# Exploring substitutions in a minibinder against a Helitron helicase-like protein

The target is a Helitron helicase-like domain-containing protein from Araneus ventricosus.

Target sequence: MPVVSVQDSERFYLRVLLLRKAGVISFNDLKTIDGTLCETFQEASKVLGLLDGDQHWHDTLLEAARMQMPSYLRIFFAIICGFGEVENIPDLWNQHKQSLSEDFVHRYSEETGPFYALAELNELLKS

Starting binder: MSRERRREIRRLERAYDAAMNGGDSLVDEYLDNGGDDDEEPFAAVVFLYALADRIAERLRELR

Predicted structure:
């Protein structure tokens, strides 16, 4: 995703909610938190995040790592850092760096793989 | 890793992208239509993202 638009951010928050909520049957159901229908997926995700703080993002990244390729997971991580109001970004990286760099570790080494992942993340954050 | 295995991986990566892009397009349609709450389009989004997940699992086995 080379350009982030309002629709790009809403797709992102929709996917966050799908990773966190079970048994959802409609878009409005997905945006409903504790019985309150939120106007946007971003609002719904923020309401969930206020309940859990950074743990919300740790849980989201764990679930995403089961489902997404490392290249997509890095895009996801970059967006979380840009939009997610993360309190401790270094901790978020450190706990998930293996998943975020899995392909580079396989291609190069355990020592250098995370370096390539960080380089790609820096490029993604510039866009 | 063999050249045949690398070609299969690339085919699966393209299929993963197609499933993700398909889901994204349906979400964009929902957003463009002012947030209509049709269950059928929502189910299609969930199906396409689940398909991408299965492809990603297969890719992890090959790598």
């Amino acid at each position: 995703m080379p350009v982030v638009s309002v629709q790009d951010s809403e797709r992102f928050y929709l996917r966050v909610l799908l990773l966190r909520k079970a048994g959802v049957i409609s878009f409005n159901d997905l945006k409903t938190i504790d019985g309150t229908l939120c106007e946007t997926f971003q609002e719904a995700s923020k309401v969930l995040g206020l309940l859990d703080g950074d743990q919300h993002w740790h849980d989201t990244l764990l679930e995403a790592a089961r489902m997404q390729m490392p290249s997509y997971l890095r895009i996801f991580f970059a967006i979380i850092c840009g939009f997610g109001e993360v309190e401790n970004i270094p901790d978020l990286w450190n706990q998930h760096k293996q998943s975020l760099s899995e392909d580079f570790v396989h291609r190069y080494s355990e020592e250098t793989g995370p370096f390539y992942a960080l380089a790609e993340l820096n490029e993604l954050l510039k866009s | 890793m063999s050249r045949e295995r690398r070609r299969e991986i690339r085919r699966l990566e393209r299929a993963y992208d197609a499933a993700m892009n398909g889901g994204d397009s349906l979400v964009d349609e929902y957003l463009d239509n002012g947030g209509d709450d049709d269950e059928e389009p929502f189910a299609a989004v969930v199906f396409l993202y689940a398909l991408a997940d299965r492809i990603a699992e297969r890719l992890r086995e090959l790598r």

All structures and effects described here come from computation, and none has been measured in an experiment.

## Arginine 60 to histidine

The first variant changes the binder's arginine 60 to histidine. In the starting design, our initial reference, this second-helix residue lies against the target's Arg66 and hydrogen bonds to its backbone.

Relative to the reference, the predicted interaction is neither stronger nor weaker. The shorter histidine only grazes Arg66, but small packing gains elsewhere may compensate. Arg60 stays.

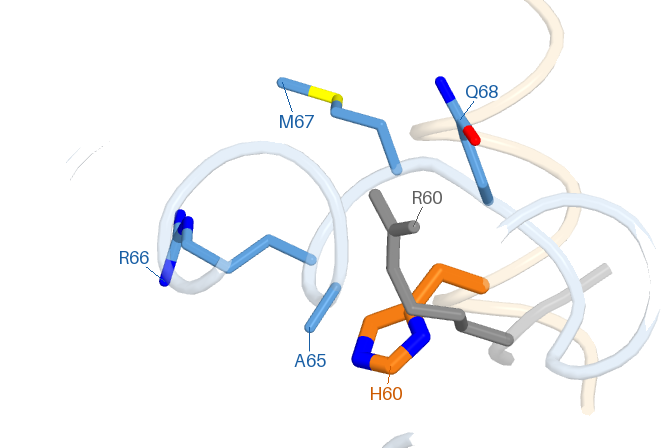
Arginine 60 to histidine beside target residues Ala65 to Gln68, with the old side chain in gray, the new one in orange and the target in blue. Each close-up shows one of several predicted models, with close polar atoms joined by dashes; a bond that most other predictions lack is treated as absent in the text.

## Aspartate 53 to alanine and alanine 56 to glutamine

Both positions are on the binder's second helix, where Asp53 rests on the target's Met67 and Ala56 just reaches it.

The pair is predicted to improve binding and becomes the reference. Ala53 still packs on Met67, while Gln56 extends across the target's Met67, Gln68 and Met69. The binder's Tyr16 also gains contacts with this loop, and its Arg60 forms a salt bridge with the target's Glu102. Removing a charge beside methionine and filling more space could both help, but their contributions can't be separated.

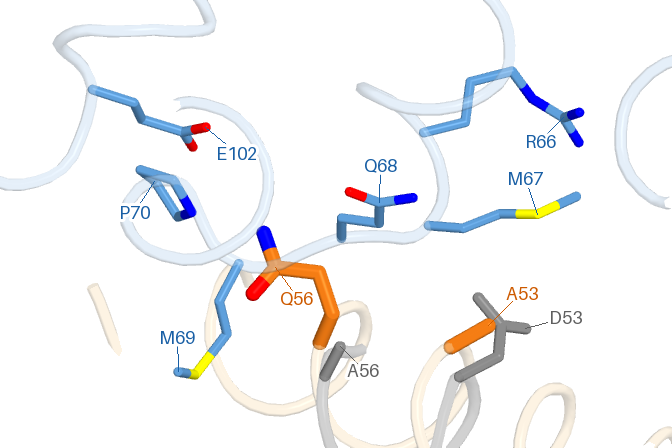
Aspartate 53 to alanine and alanine 56 to glutamine, near the target's Arg66 to Pro70 and Glu102.

## Proline 41 to leucine

Pro41, early in the binder's second helix, makes only glancing contact with the target's Phe27.

Introducing leucine increases the computed affinity, and this variant is the new reference. Leu41 packs against Phe27, and the binder's Glu39 now meets the target's Ser26. The larger hydrophobic side chain probably covers the aromatic ring better.

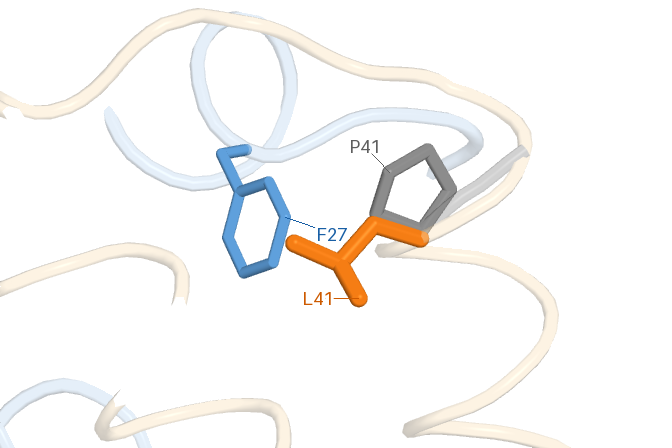
Proline 41 to leucine beside the target's Phe27.

## Tyrosine 16 to aspartate and leucine 31 to glutamate

On the binder's first helix, Tyr16 lies against the target's Gln68, Met69 and Tyr72 and hydrogen bonds to the Met69 backbone. Leu31, further along, touches the target's Arg11.

Together these substitutions weaken the predicted interaction, and neither is kept. Asp16 has no lasting target contact, and Glu31 sits close to the target's Glu10. Lost aromatic packing and repulsion between like charges are both plausible causes.

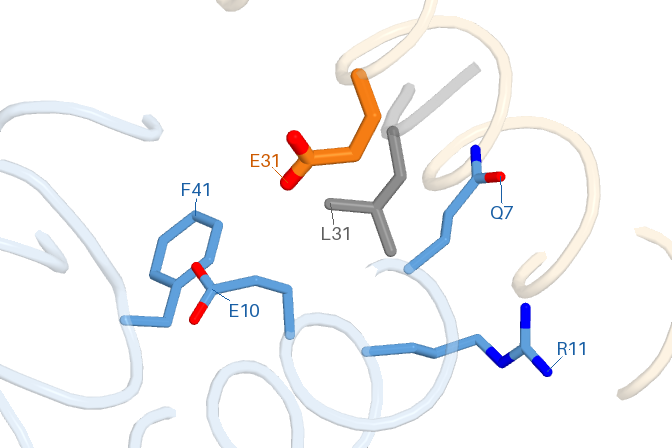
Leucine 31 to glutamate among the target's Gln7, Glu10, Arg11 and Phe41.

## Leucine 59 to valine

Leu59, near the end of the binder's second helix, packs against the target's Met69.

Valine appears to have little effect on modelled binding. It still reaches Met69, suggesting that a smaller hydrophobic side chain is enough here. The reference keeps Leu59.

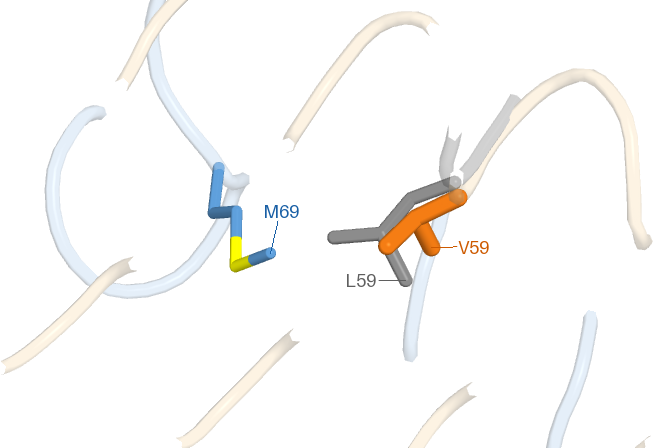
Leucine 59 to valine next to the target's Met69.

## Leucine 48 to asparagine

Leu48 sits midway along the binder's second helix and has no consistent contact with the target.

Introducing asparagine raises the predicted affinity, so Asn48 joins the reference. It makes no consistent contact either. Elsewhere, the binder's Val45 settles against the target's Phe27, while the binder's Asp24 loses a salt bridge to the target's Arg15. The effect may be indirect, and these contacts don't clearly explain it.

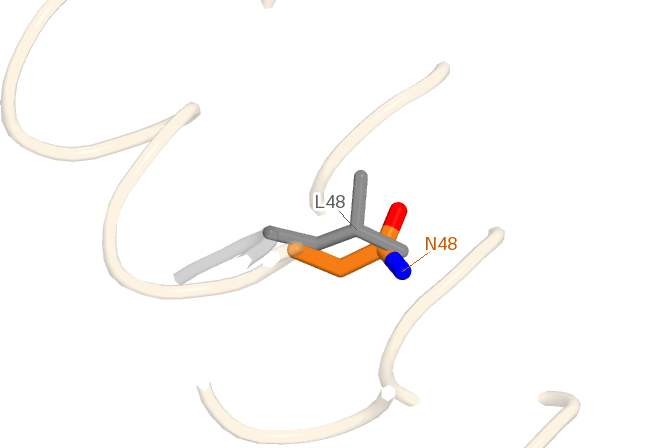
Leucine 48 to asparagine, with no target residue near enough to draw.

## Aspartate 38 to glutamate

Asp38 lies in the loop between the binder's helices and only brushes the target's Phe27.

Relative to the reference, glutamate makes the modelled interaction weaker, and Asp38 stays. Glu38 brushes Phe27 too, though the binder's Glu39 loses touch with the target's Ser26. Since the charge is unchanged, the loop may be sensitive to side-chain shape.

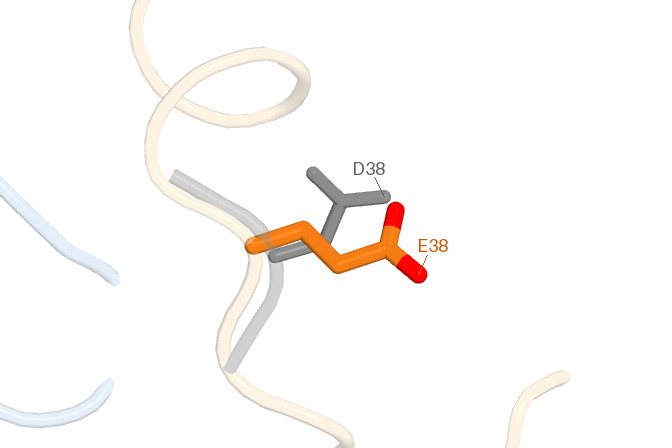
Aspartate 38 to glutamate, with no target residue close enough to show.

## Aspartate 37 to glutamine

In the same binder loop, Asp37 hydrogen bonds to the target's Ser26 and Asn28 and to the backbone of Phe27 and Asn28. It also packs against Asn28.

Glutamine is predicted to impair binding and is not kept. Of that network, only hydrogen bonding to Asn28 survives. Asp37 sits at the start of a target helix, where exposed backbone NH groups typically welcome a short, negatively charged side chain. A longer, neutral one probably fits less well.

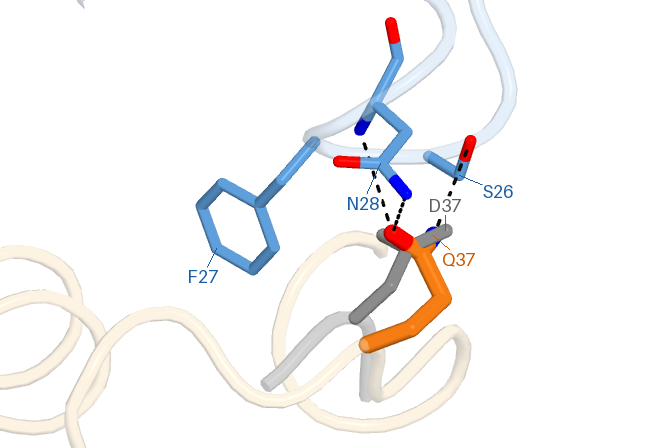
Aspartate 37 to glutamine beside the target's Ser26, Phe27 and Asn28.

## Tyrosine 30 to tryptophan and tyrosine 49 to histidine

Tyr30, on the binder's first helix, packs against the target's Phe27 and Phe41 and hydrogen bonds to its Lys31. Tyr49, on the second, rests on the target's Arg15 and Leu18.

Introducing both substitutions sharply decreases the predicted affinity, so both tyrosines stay. Trp30 keeps the aromatic contacts but loses the bond to Lys31, and the smaller His49 hardly reaches Arg15 or Leu18. Either loss could contribute.

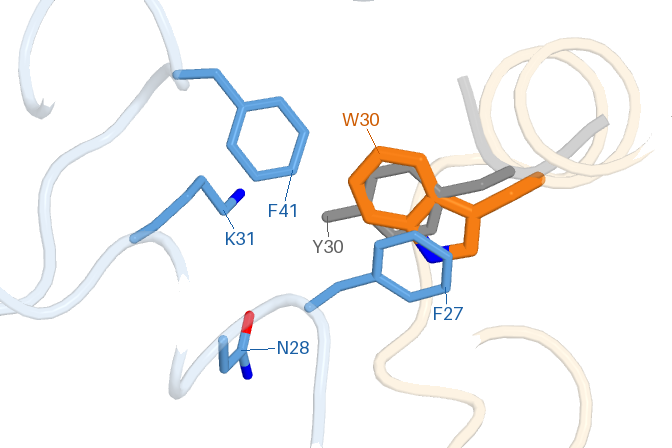
Tyrosine 30 to tryptophan with the target's Phe27, Asn28, Lys31 and Phe41.

## Aspartate 38 to phenylalanine

This variant puts an aromatic ring in place of the binder's Asp38, the loop residue that skims the target's Phe27.

The computed interaction is weaker than the reference's, and the substitution is dropped. Phe38 finds no real packing against Phe27, and the binder's Glu39 again leaves the target's Ser26. As with glutamate, a disturbed loop seems possible.

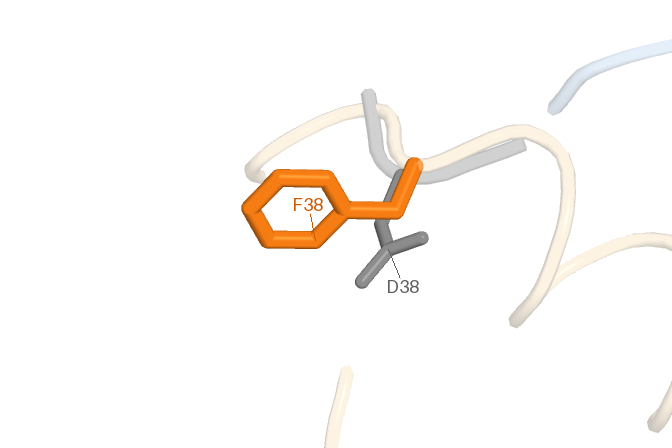
Aspartate 38 to phenylalanine, with no target residue within drawing range.

## Tyrosine 16 to isoleucine and aspartate 37 to methionine

These binder residues hold distant patches of the target: Tyr16 contacts Gln68, Met69 and Tyr72, while Asp37 hydrogen bonds along Ser26 to Asn28.

In the model, the pair appears to impair binding severely, and the reference stands. Ile16 retains only packing on Met69, and Met37 makes no stable contact. The binder's Asp17 and Tyr30 also lose their hydrogen bonds to the target. Loosening both patches at once probably explains the size of the drop, though each substitution's share is unknown.

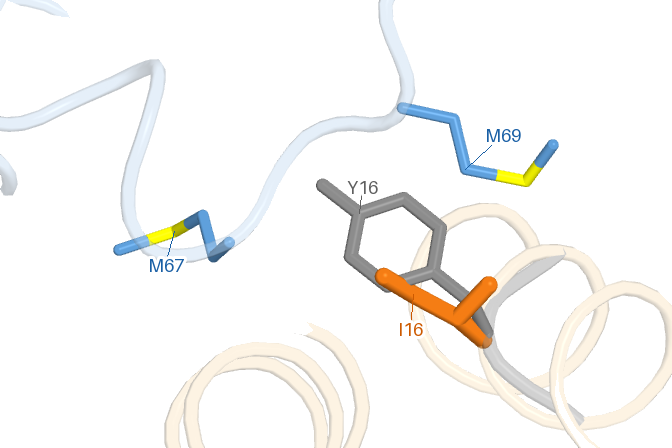
Tyrosine 16 to isoleucine near the target's Met67 and Met69, with the old binder overlaid on the new pose.

## Aspartate 37 to proline

Here the binder's Asp37, with its hydrogen bonds to the target's Ser26, Phe27 and Asn28, is the only residue changed.

Introducing proline lowers the expected affinity, so Asp37 remains. Pro37 only grazes Asn28, and its side chain cannot hydrogen bond. Like glutamine and methionine, it fails to reproduce the aspartate's network, which is the likely cost.

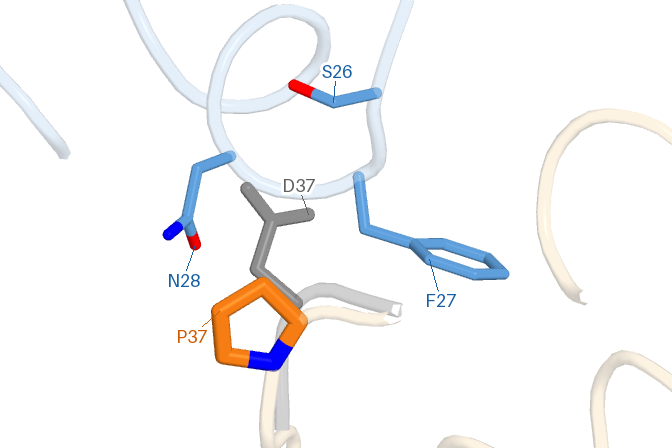
Aspartate 37 to proline next to the target's Ser26, Phe27 and Asn28.

## Phenylalanine 42 to leucine and alanine 53 to glycine

Phe42, on the binder's second helix, nestles among the target's Leu18, Val24, Ile25, Ser26, Phe27 and Leu30. The binder's Ala53 touches the target's Met67.

Relative to the reference, the predicted interaction is about as strong, and neither substitution is adopted. Leu42 loses Leu18 and Leu30 but still covers Val24 to Phe27, while Gly53 scarcely meets Met67. Leucine seems to supply enough hydrophobic bulk for this pocket.

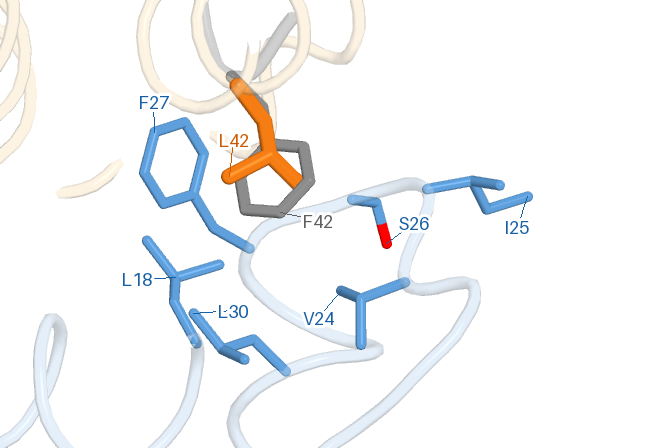
Phenylalanine 42 to leucine among the target's Leu18, Val24 to Phe27 and Leu30.

## Tyrosine 30 to tryptophan

This time tryptophan comes alone, replacing the binder tyrosine that contacts the target's Phe27, Phe41 and Lys31.

It is predicted to impair binding and is not kept. Trp30 again packs on both phenylalanines without bonding to Lys31, so the tyrosine hydroxyl probably matters. The drop is smaller than with the earlier pair, suggesting that tyrosine 49 to histidine carried its own cost there.

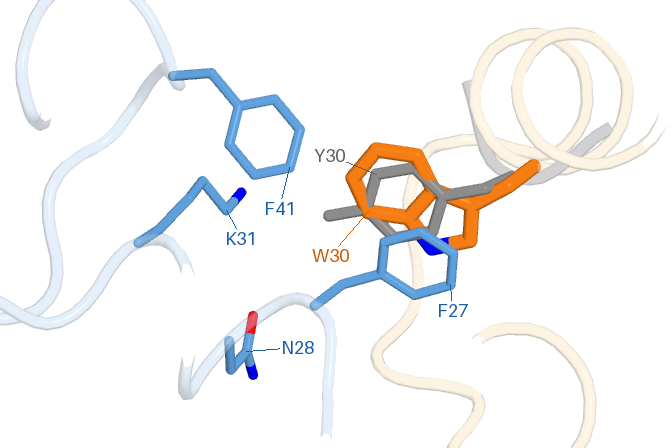
Tyrosine 30 to tryptophan on its own, beside the target's Phe27, Asn28, Lys31 and Phe41.

## Phenylalanine 42 to alanine

This substitution removes the binder's Phe42 ring from the pocket lined by the target's Leu18, Val24 to Phe27 and Leu30.

Introducing alanine greatly decreases the computed affinity, and Phe42 stays. Ala42 reaches only Ser26 and Phe27, and the binder's Tyr30 loses its bond to the target's Lys31. Unlike leucine, a methyl group presumably leaves too much of the pocket empty.

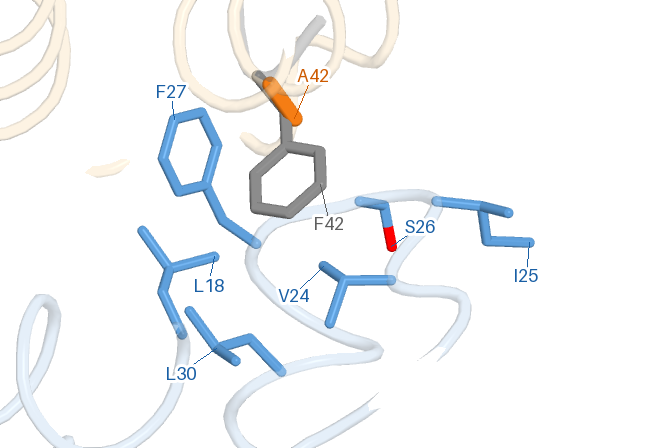
Phenylalanine 42 to alanine, surrounded by the target's Leu18, Val24 to Phe27 and Leu30.

## Aspartate 38 to glutamine

Glutamine offers a neutral, polar replacement for the binder's Asp38, at the fringe of the target's Phe27.

Relative to the reference, it weakens the predicted interaction and is discarded. The contacts are essentially unchanged and don't explain the result. With glutamate, phenylalanine and glutamine all faring worse, aspartate may be supporting the shape of the binder's own loop.

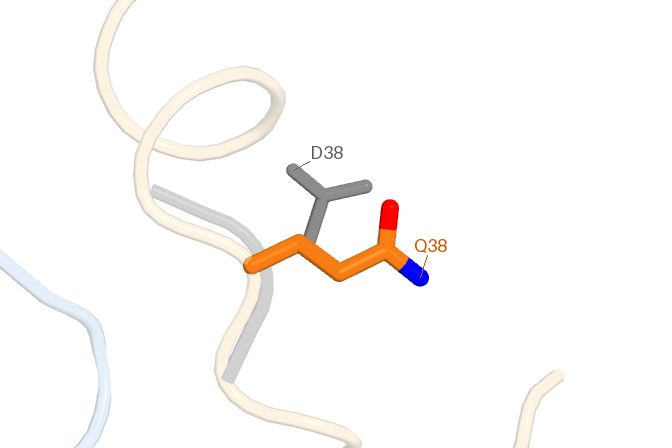
Aspartate 38 to glutamine, with no target residue near enough to appear.

## Aspartate 36 to valine

Asp36, another residue in the binder's loop, also has only a marginal contact with the target's Phe27.

Valine appears to leave modelled binding about the same, and the reference is unchanged. Val36 stays just as peripheral, so this position seems less demanding than 37 and 38.

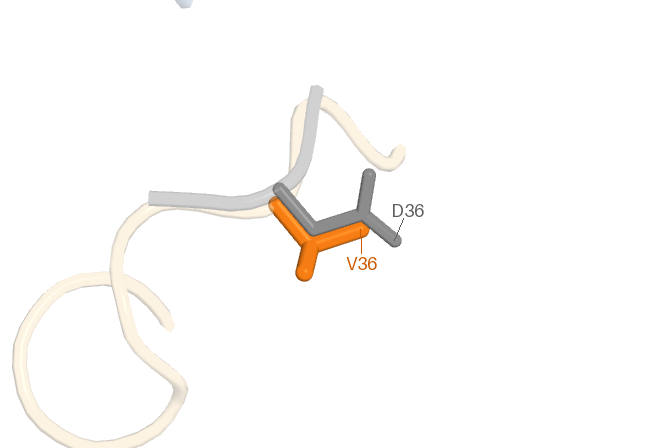
Aspartate 36 to valine, with no target residue close enough to draw.

## Asparagine 21 to isoleucine and phenylalanine 42 to histidine

Asn21, on the binder's first helix, lightly touches the target's Tyr72. The binder's Phe42 fills the pocket between the target's Leu18, Val24 to Phe27 and Leu30.

Introducing the pair reduces the predicted affinity, and neither is carried forward. Ile21 has no persistent contact. His42 hydrogen bonds to the backbone of the target's Ile25 but loses Leu18 and Leu30. Leucine lost those too at no evident cost, so histidine's polarity is a likelier problem, although Ile21 may share the blame.

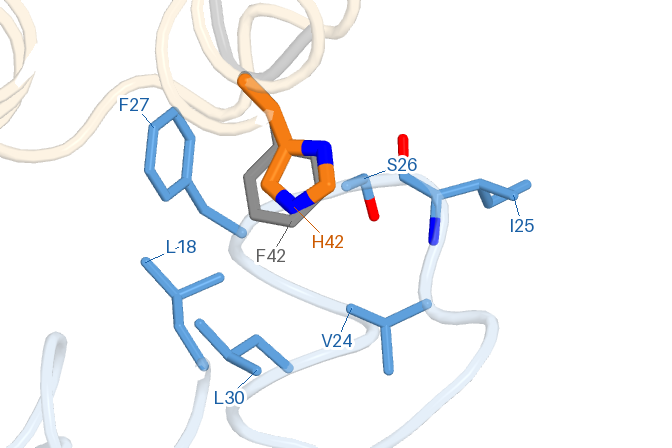
Phenylalanine 42 to histidine among the target's Leu18, Val24 to Phe27 and Leu30.

## Glutamine 56 to threonine

Gln56, on the binder's second helix, lies across the target's Met67, Gln68 and Met69.

Threonine makes the computed interaction weaker than the reference's, so Gln56 stays. Thr56 packs on Met67 and hydrogen bonds to its backbone, but no longer reaches Gln68 or Met69. Like the original alanine, it is probably too short to cover this loop.

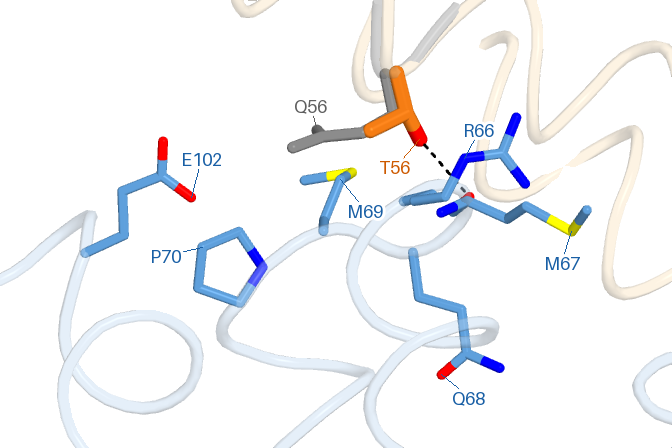
Glutamine 56 to threonine near the target's Arg66 to Pro70 and Glu102.

## What this target wants from a binder

The best design combines proline 41 to leucine, leucine 48 to asparagine, aspartate 53 to alanine and alanine 56 to glutamine. It is predicted to bind far better than the starting design, with a confidently modelled interface.

Final binder: MSRERRREIRRLERAYDAAMNGGDSLVDEYLDNGGDDDEELFAAVVFNYALAARIQERLRELR

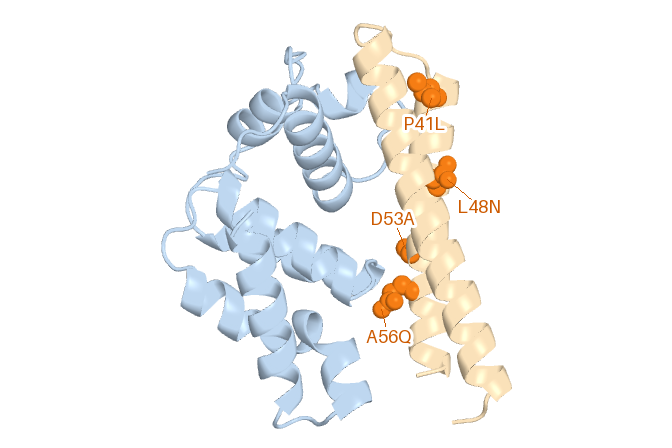
The final complex, with the target in pale blue, the binder in pale orange and the substituted side chains as orange spheres.

Around the target's Phe27, the predictions favor a bulky hydrophobic residue at binder position 42, leucine at 41, and tyrosine at 30, which combines aromatic packing with a hydrogen bond to the target's Lys31. They also favor aspartate at binder position 37, bonded along the target's Ser26 to Asn28, and, for less clear reasons, aspartate at 38 and asparagine at 48.

Along the target's Met67 to Tyr72, they favor the reach of glutamine at binder position 56, alongside a small, uncharged residue at 53. The binder's Tyr16 on this patch and Tyr49 against the target's Arg15 and Leu18 also look worth keeping, though both were changed only in pairs. Binder positions 36, 59 and 60 tolerate the replacements tried.

The predictions argue against emptying the pocket around binder position 42, breaking the hydrogen bonds at 30 and 37, or shortening 56. More tentatively, they disfavor a polar ring at 42 and a negative charge at 31, next to the target's Glu10.